The target is the bacterial large ribosomal subunit protein bL17.

Target sequence: MRHKKDIKKLGRNKGHRKALMRNLAISLFTHEKIITTEAKAKQLRRVVERLITLGKKGDLSSIRRINSFLNNRDITRKVREIAERYNDREGGYTRIIKIGQRRGDGAKSVIITLI

Starting binder: HSDEENRDRIVALLQALFKAATRYKNGEISEEEFLREARAYLRRIRRAKRRMGKDDYFDEVLQRVLDSFSGINADVVRELKRELQ

Modelled complex:
């Protein structure tokens, strides 16, 4: 039985987490705002900001890396288009807005949005 | 209804609003159709948050959500903000 602390290092968890992050990234680039858990949003932020940085570079190698992750040509093209929005900005392409209350009662939903 | 149920209702209505905004930006619905749908969602959000008694907190969240829309006419965003008042 594997220790919970190692979920990032588990091959099975890594594959499922990558597929989850791919699907969440596709949704975020499609709608520019989505609702998910805070934990998933923090992880998704790192993924999406990396993809946007690649989109800003825009060379063939960077575009292939975007599509290698997304496996979706239409959304890869949309990442390129969205990245143009940020030509004058370095990082900070997303914002997380908490919907839940600070009581700690299990309200874990956040909005993650492109800026 | 409990605070959790009203929170779940607000989440679902926000998701619908985001999808409507996508349809509008993709040219699938008109600006008037988007305004009609979005106003209806926001009215229902306002009712749900009043039942929770947390108006100040959700007001700030909703204002930040509306301010963060891109590719939408500023007059349209202003109309939606009026719905929350």
């Amino acid at each position: 039985m594997r220790h919970k602390k190692d979920i990032k290092k588990l091959g099975r968890n890594k594959g499922h987490r990558k597929a989850l992050m791919r699907n969440l990234a596709i949704s975020l680039f499609t709608h520019e705002k989505i609702i998910t858990t805070e934990a998933k949003a923090k992880q998704l932020r790192r993924v999406v900001e990396r993809l946007i940085t690649l989109g800003k570079k825009g060379d063939l190698s960077s575009i292939r890396r975007i599509n290698s992750f997304l496996n979706n040509r239409d959304i890869t093209r949309k990442v390129r288009e969205i990245a143009e929005r940020y030509n004058d900005r370095e990082g900070g392409y997303t914002r997380i807005i908490k919907i839940g209350q600070r009581r700690g009662d299990g309200a874990k939903s956040v909005i993650i949005t492109l800026i | 209804h409990s605070d959790e149920e009203n929170r779940d209702r607000i989440v679902a209505l926000l998701q619908a609003l985001f999808k409507a905004a996508t349809r509008y930006k993709n040219g699938e619905i008109s600006e008037e159709e988007f305004l009609r749908e979005a106003r209806a969602y926001l009215r229902r959000i306002r009712r749900a948050k009043r039942r929770m008694g947390k108006d100040d907190y959700f007001d700030e969240v909703l204002q930040r959500v509306l301010d963060s829309f891109s590719g939408i006419n500023a007059d349209v965003v202003r109309e939606l903000k009026r719905e929350l008042q």

All structures and binding outcomes here are computed predictions, with no affinity measurements behind them.

Problem: Consider R7K/K25N. Binder Arg7 grazes target Gly100 and Gln101, and binder Lys25 forms a salt bridge with target Glu32. Does predicted binding rise, fall or hold?

Solution: It falls sharply. Lys7 only brushes Gln101, and Asn25 has no lasting contact. The lost salt bridge may contribute, though neither change is tested alone.

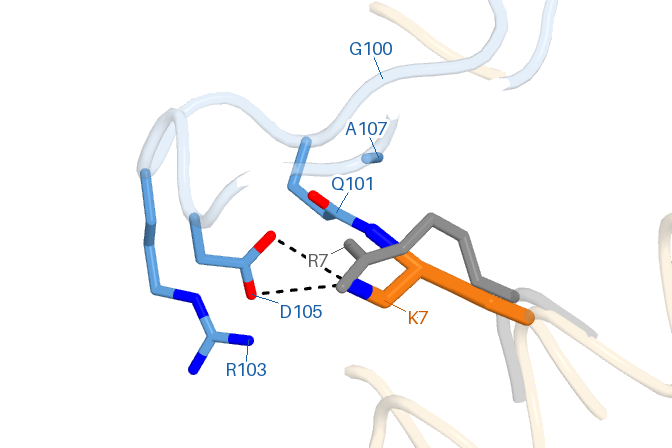
R7K, with the old side chain gray, the new one orange and target residues, including Gly100 and Gln101, blue. Each close-up shows one of several predicted models, with close polar atoms joined by dashes; the description keeps to bonds found in a majority of the models.

Problem: Binder Gln15 rests against target Ile35. Characterise the outcome of Q15V.

Solution: Predicted binding is greatly impaired, and the mutant cannot be placed reliably. Short, branched valine may reach Ile35 poorly and suit the first helix less well.

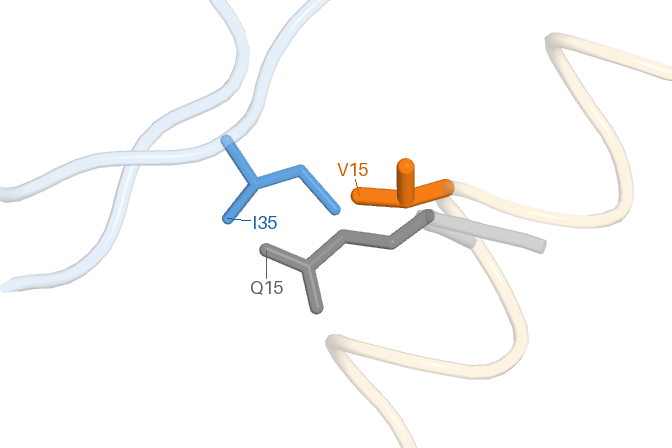
Q15V beside target Ile35.

Problem: Binder Phe58 grazes target Ile99, while binder Phe69, in a loop, lies on target Lys33. Is F58V/F69M predicted to bind better?

Solution: No, far worse. Val58 loses touch with the target, and Met69 hardly meets Lys33. Giving up two broad aromatic surfaces probably weakens packing.

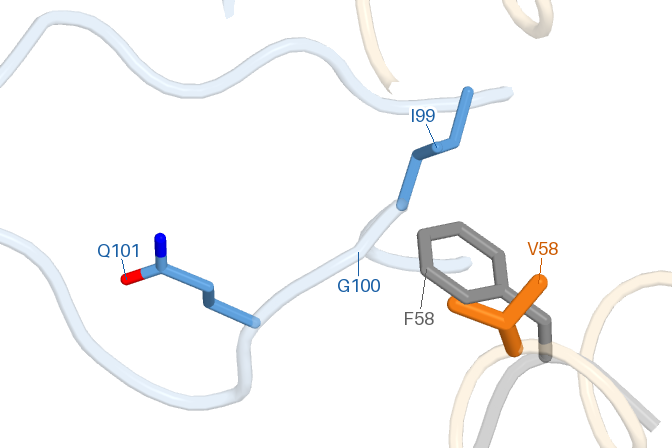
F58V near target Ile99, Gly100 and Gln101.

Problem: Binder Arg7 skims target Gly100 and Gln101, and binder Phe58 skims target Ile99. What verdict would you give R7N/F58Y?

Solution: Favourable; predicted binding goes up, making this the running best. Asn7 lies against Gly100 and Gln101 and hydrogen-bonds to their backbone, and Tyr58 does likewise with Ile99. Binder Glu4 and Glu5 gain contacts along target Gln101 to Arg103. Either change could explain the gain.

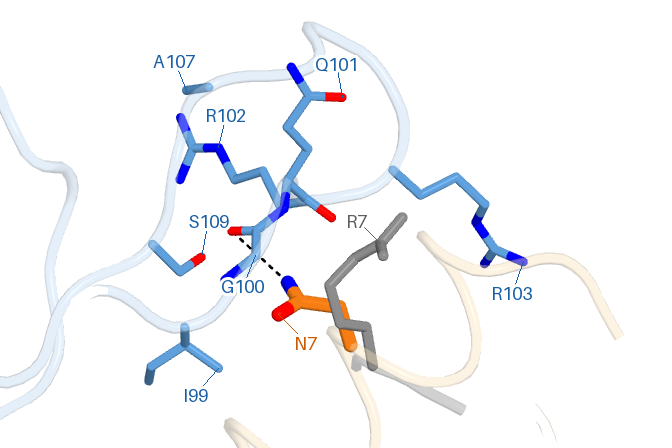
R7N beside target Gly100, Gln101 and Arg102.

Problem: Consider D8E/Q15A. Binder Asp8 meets target Arg102 and Arg103, hydrogen-bonding to the latter's backbone, and binder Gln15 touches target Ile35. Does predicted binding rise, fall or hold?

Solution: It drops steeply. Glu8 keeps the charge but not the contacts, Ala15 scarcely reaches Ile35, and binder Glu4 also disengages. Side-chain length may matter at both positions.

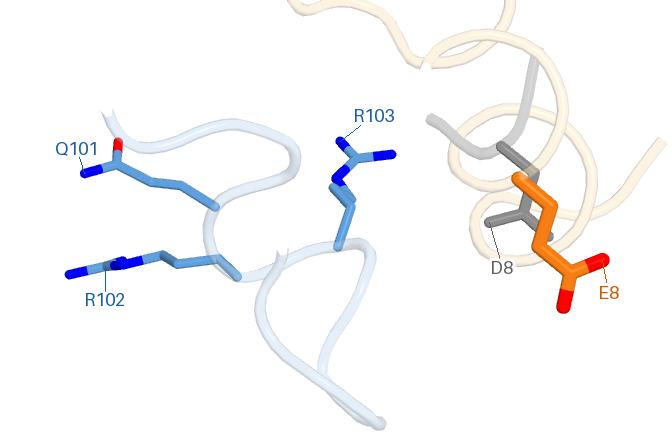
D8E near target Gln101, Arg102 and Arg103.

Problem: Binder Ser70, in a loop, lightly touches target Glu32 and Arg85. Characterise the outcome of S70I.

Solution: Predicted binding is essentially unchanged, so the running best stays. Ile70 settles against target Arg85 and Ile115, but this patch may be too peripheral to help.

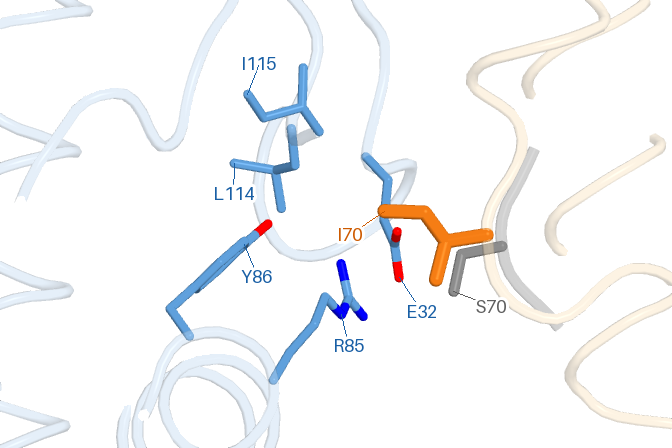
S70I near target Glu32, Arg85 and Ile115.

Problem: Binder Glu4 lies along target Gln101, Arg102 and Arg103, and binder Ile10 grazes target Ile99. Is E4F/I10K predicted to bind better?

Solution: No, worse. Neither new residue holds a contact, and binder Glu5 loses a salt bridge to Arg103. Removing an acid and adding a base plausibly suits this arginine-bearing loop poorly.

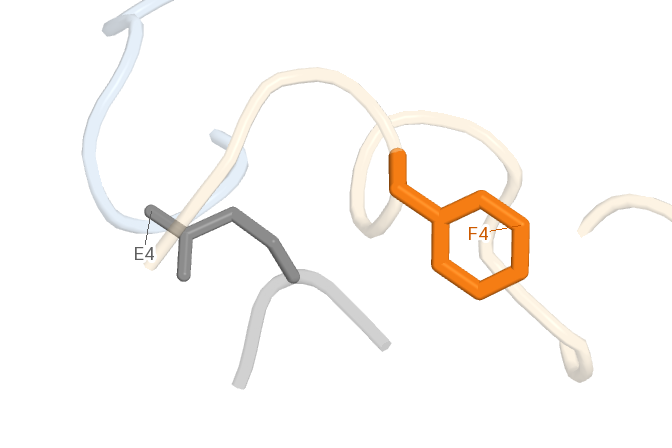
E4F, with the old binder overlaid on the new pose and no target residue near enough to draw.

Problem: Binder Leu14 sits on target Ile35, and binder Tyr57 hydrogen-bonds to the backbone of target Lys98. What verdict would you give L14F/Y57W?

Solution: Strongly unfavourable; predicted binding goes down. Phe14 reaches target Ile35, Ile99 and Ile111, but Trp57 touches Lys98 without the hydrogen bond. Despite the added contacts, the bulkier pair may disturb the fit.

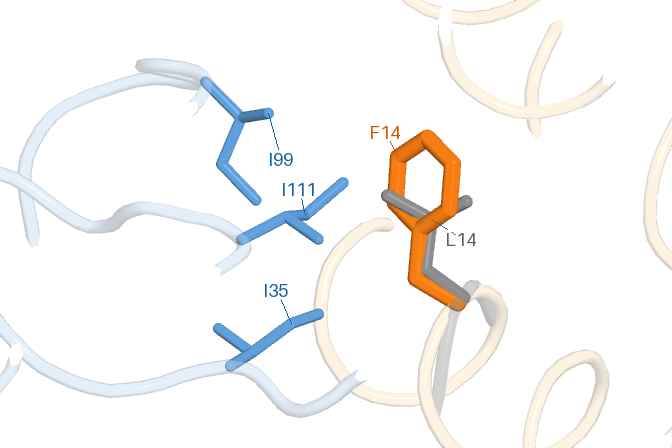
L14F among target Ile35, Ile99 and Ile111.

Problem: Consider E4D, where binder Glu4 spans target Gln101 to Arg103. Does predicted binding rise, fall or hold?

Solution: It falls. Asp4 touches only Arg103. With the charge preserved, the loss suggests that glutamate's extra reach matters.

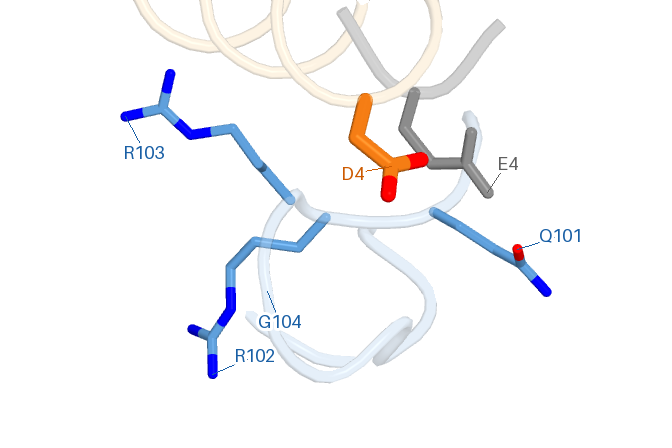
E4D beside target Gln101, Arg102 and Arg103.

Problem: Binder Asn7 hydrogen-bonds to the backbone of target Gly100 and Gln101, and binder Val11 rests on target Ile35. Characterise the outcome of N7S/V11W.

Solution: Predicted binding is severely impaired. Ser7 keeps only the Gln101 bond, while Trp11 leaves Ile35 for target Ile99, Arg102 and Ser109. Serine may be too small, tryptophan too large, or both.

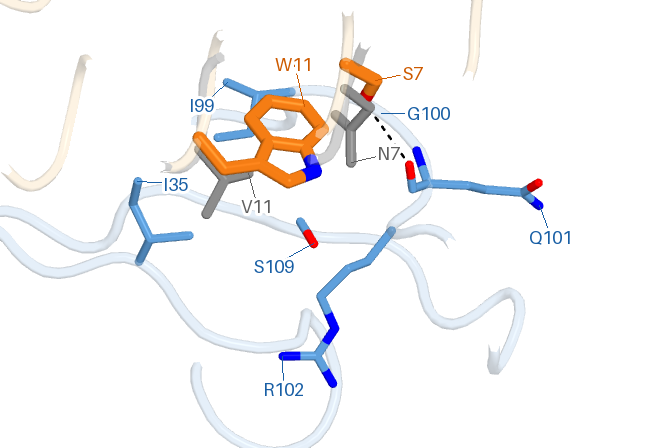
N7S/V11W near target Ile35, Ile99, Gln101 and Arg102.

Problem: Binder Arg64, on the third helix, touches target Ile97 and sits close to the like charge of target Arg95. Is R64E predicted to bind better?

Solution: Yes, and it joins the running best. Glu64 retains the Ile97 contact and forms a salt bridge with Arg95, apparently turning repulsion into attraction.

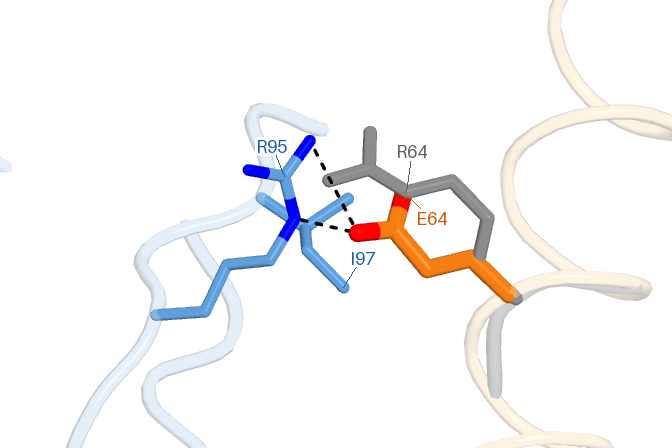
R64E beside target Arg95 and Ile97.

Problem: Binder Tyr58 lies on target Ile99 and hydrogen-bonds to its backbone. What verdict would you give Y58E?

Solution: Very unfavourable; predicted binding plunges. Glu58 finds no stable partner, and binder Tyr57, Val61 and Val65 lose contacts too. A charged group is probably a poor substitute for a ring against nonpolar Ile99.

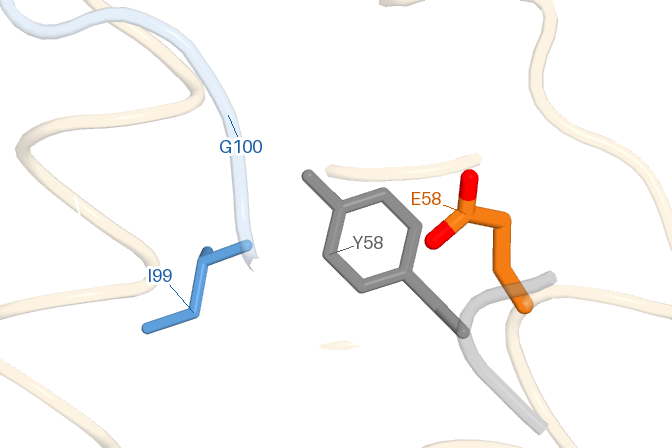
Y58E near target Ile99 and Gly100.

Problem: Consider L14I/Y57F. Binder Leu14 contacts target Ile35, and binder Tyr57 bonds to the backbone of target Lys98. Does predicted binding rise, fall or hold?

Solution: It falls heavily, and no dependable pose emerges. Phenylalanine lacks tyrosine's hydrogen-bonding hydroxyl, and isoleucine branches differently from leucine; either could be responsible.

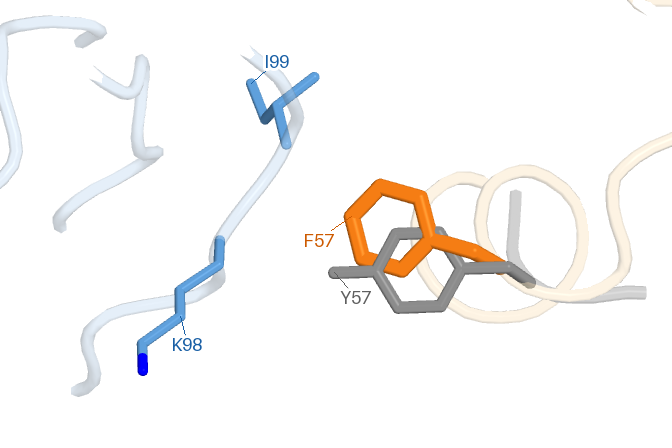
Y57F near target Lys98 and Ile99.

Problem: Binder Phe69 leans on target Lys33. Characterise the outcome of F69K.

Solution: Predicted binding is greatly impaired. Lys69 makes no lasting contact, and binder Asp8, Tyr58 and Val61 also lose interactions. A ring can cover the hydrocarbon stem of Lys33, whereas another lysine likely repels it.

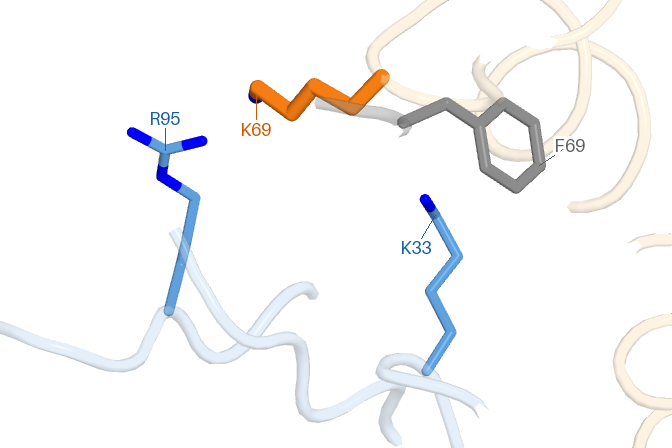
F69K near target Lys33 and Arg95.

Problem: Binder Val61 rests on target Ile97, and binder Ser70 brushes target Glu32 and Arg85. Is V61I/S70I predicted to bind better?

Solution: No, much worse. Ile61 still meets Ile97, but Ile70 is disengaged and binder Val65 loses target Lys33. Since S70I alone was neutral earlier, crowding from the larger Ile61 is the likelier cause.

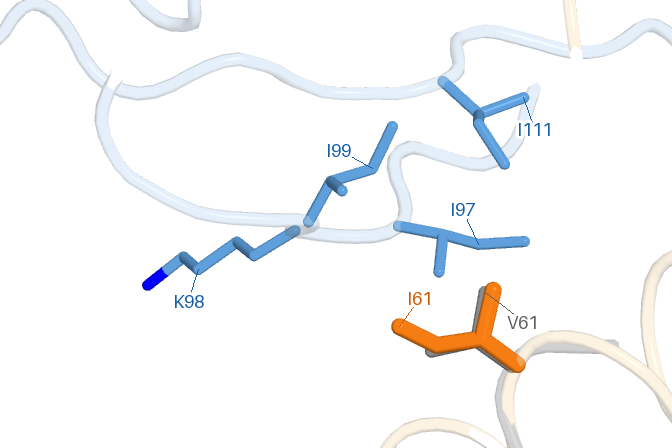
V61I near target Ile97, Ile99 and Ile111.

Problem: Binder Asn7 touches and hydrogen-bonds to target Gly100 and Gln101, as binder Tyr58 does to target Ile99. What verdict would you give N7F/Y58F?

Solution: Favourable; predicted binding rises, and this becomes the running best. Phe7 spreads over target Ile99 through Arg102 and Ser109, while Phe58 stays on Ile99. Binder Asp8 gains a salt bridge to Arg102 as binder Glu5 loses one to target Arg103. Broader packing may outweigh the lost hydrogen bonds.

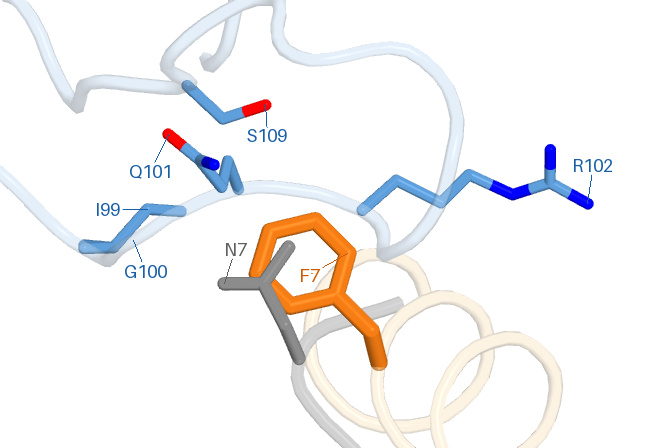
N7F against target Ile99 through Arg102 and Ser109.

Problem: Consider Y41F/F58Y. Binder Tyr41, on the second helix, has no regular target contact, and binder Phe58 lies on target Ile99. Does predicted binding rise, fall or hold?

Solution: It roughly holds, and the running best stays. Phe41 remains off the interface, and Tyr58 restores the hydrogen bond to Ile99's backbone. Either ring seems acceptable at 58, hinting that Phe7 drove the previous gain.

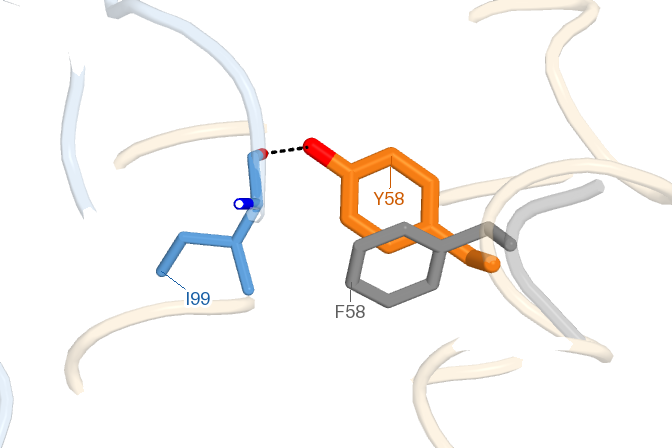
F58Y beside target Ile99.

The best design overall carries R7F/R64E relative to the start, with position 58 back at phenylalanine. It is predicted to bind far better than the starting binder, with a confidently modelled interface.

Final binder: HSDEENFDRIVALLQALFKAATRYKNGEISEEEFLREARAYLRRIRRAKRRMGKDDYFDEVLQEVLDSFSGINADVVRELKRELQ

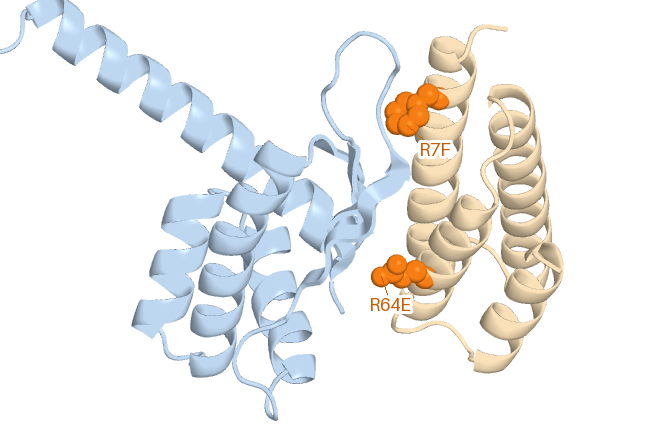
The final complex, with the target pale blue, the binder pale orange and side chains differing from the start as orange spheres.

The predictions favour closely fitted nonpolar packing on the target's strands, bordered by acids facing its basic residues. Binder Val11, Leu14 and Phe18 cover target Ile35, Phe7 spreads across target Ile99 to Arg102, and phenylalanine or tyrosine at binder position 58 covers Ile99. Binder Phe69 and Ser68 hold target Lys33, while binder Thr22 hydrogen-bonds to target His31. For charge pairing, the models favour binder Glu64 opposite target Arg95, binder Glu4 and Asp8 by target Arg102 and Arg103, and binder Lys25 opposite target Glu32.

They also favour keeping binder Gln15 and Tyr57, and disfavour shortening Glu4, placing glutamate at 58, or facing target Lys33 or Arg95 with a positive charge. Extra bulk at binder positions 11, 14 and 61 looks risky too, although that evidence comes only from paired changes.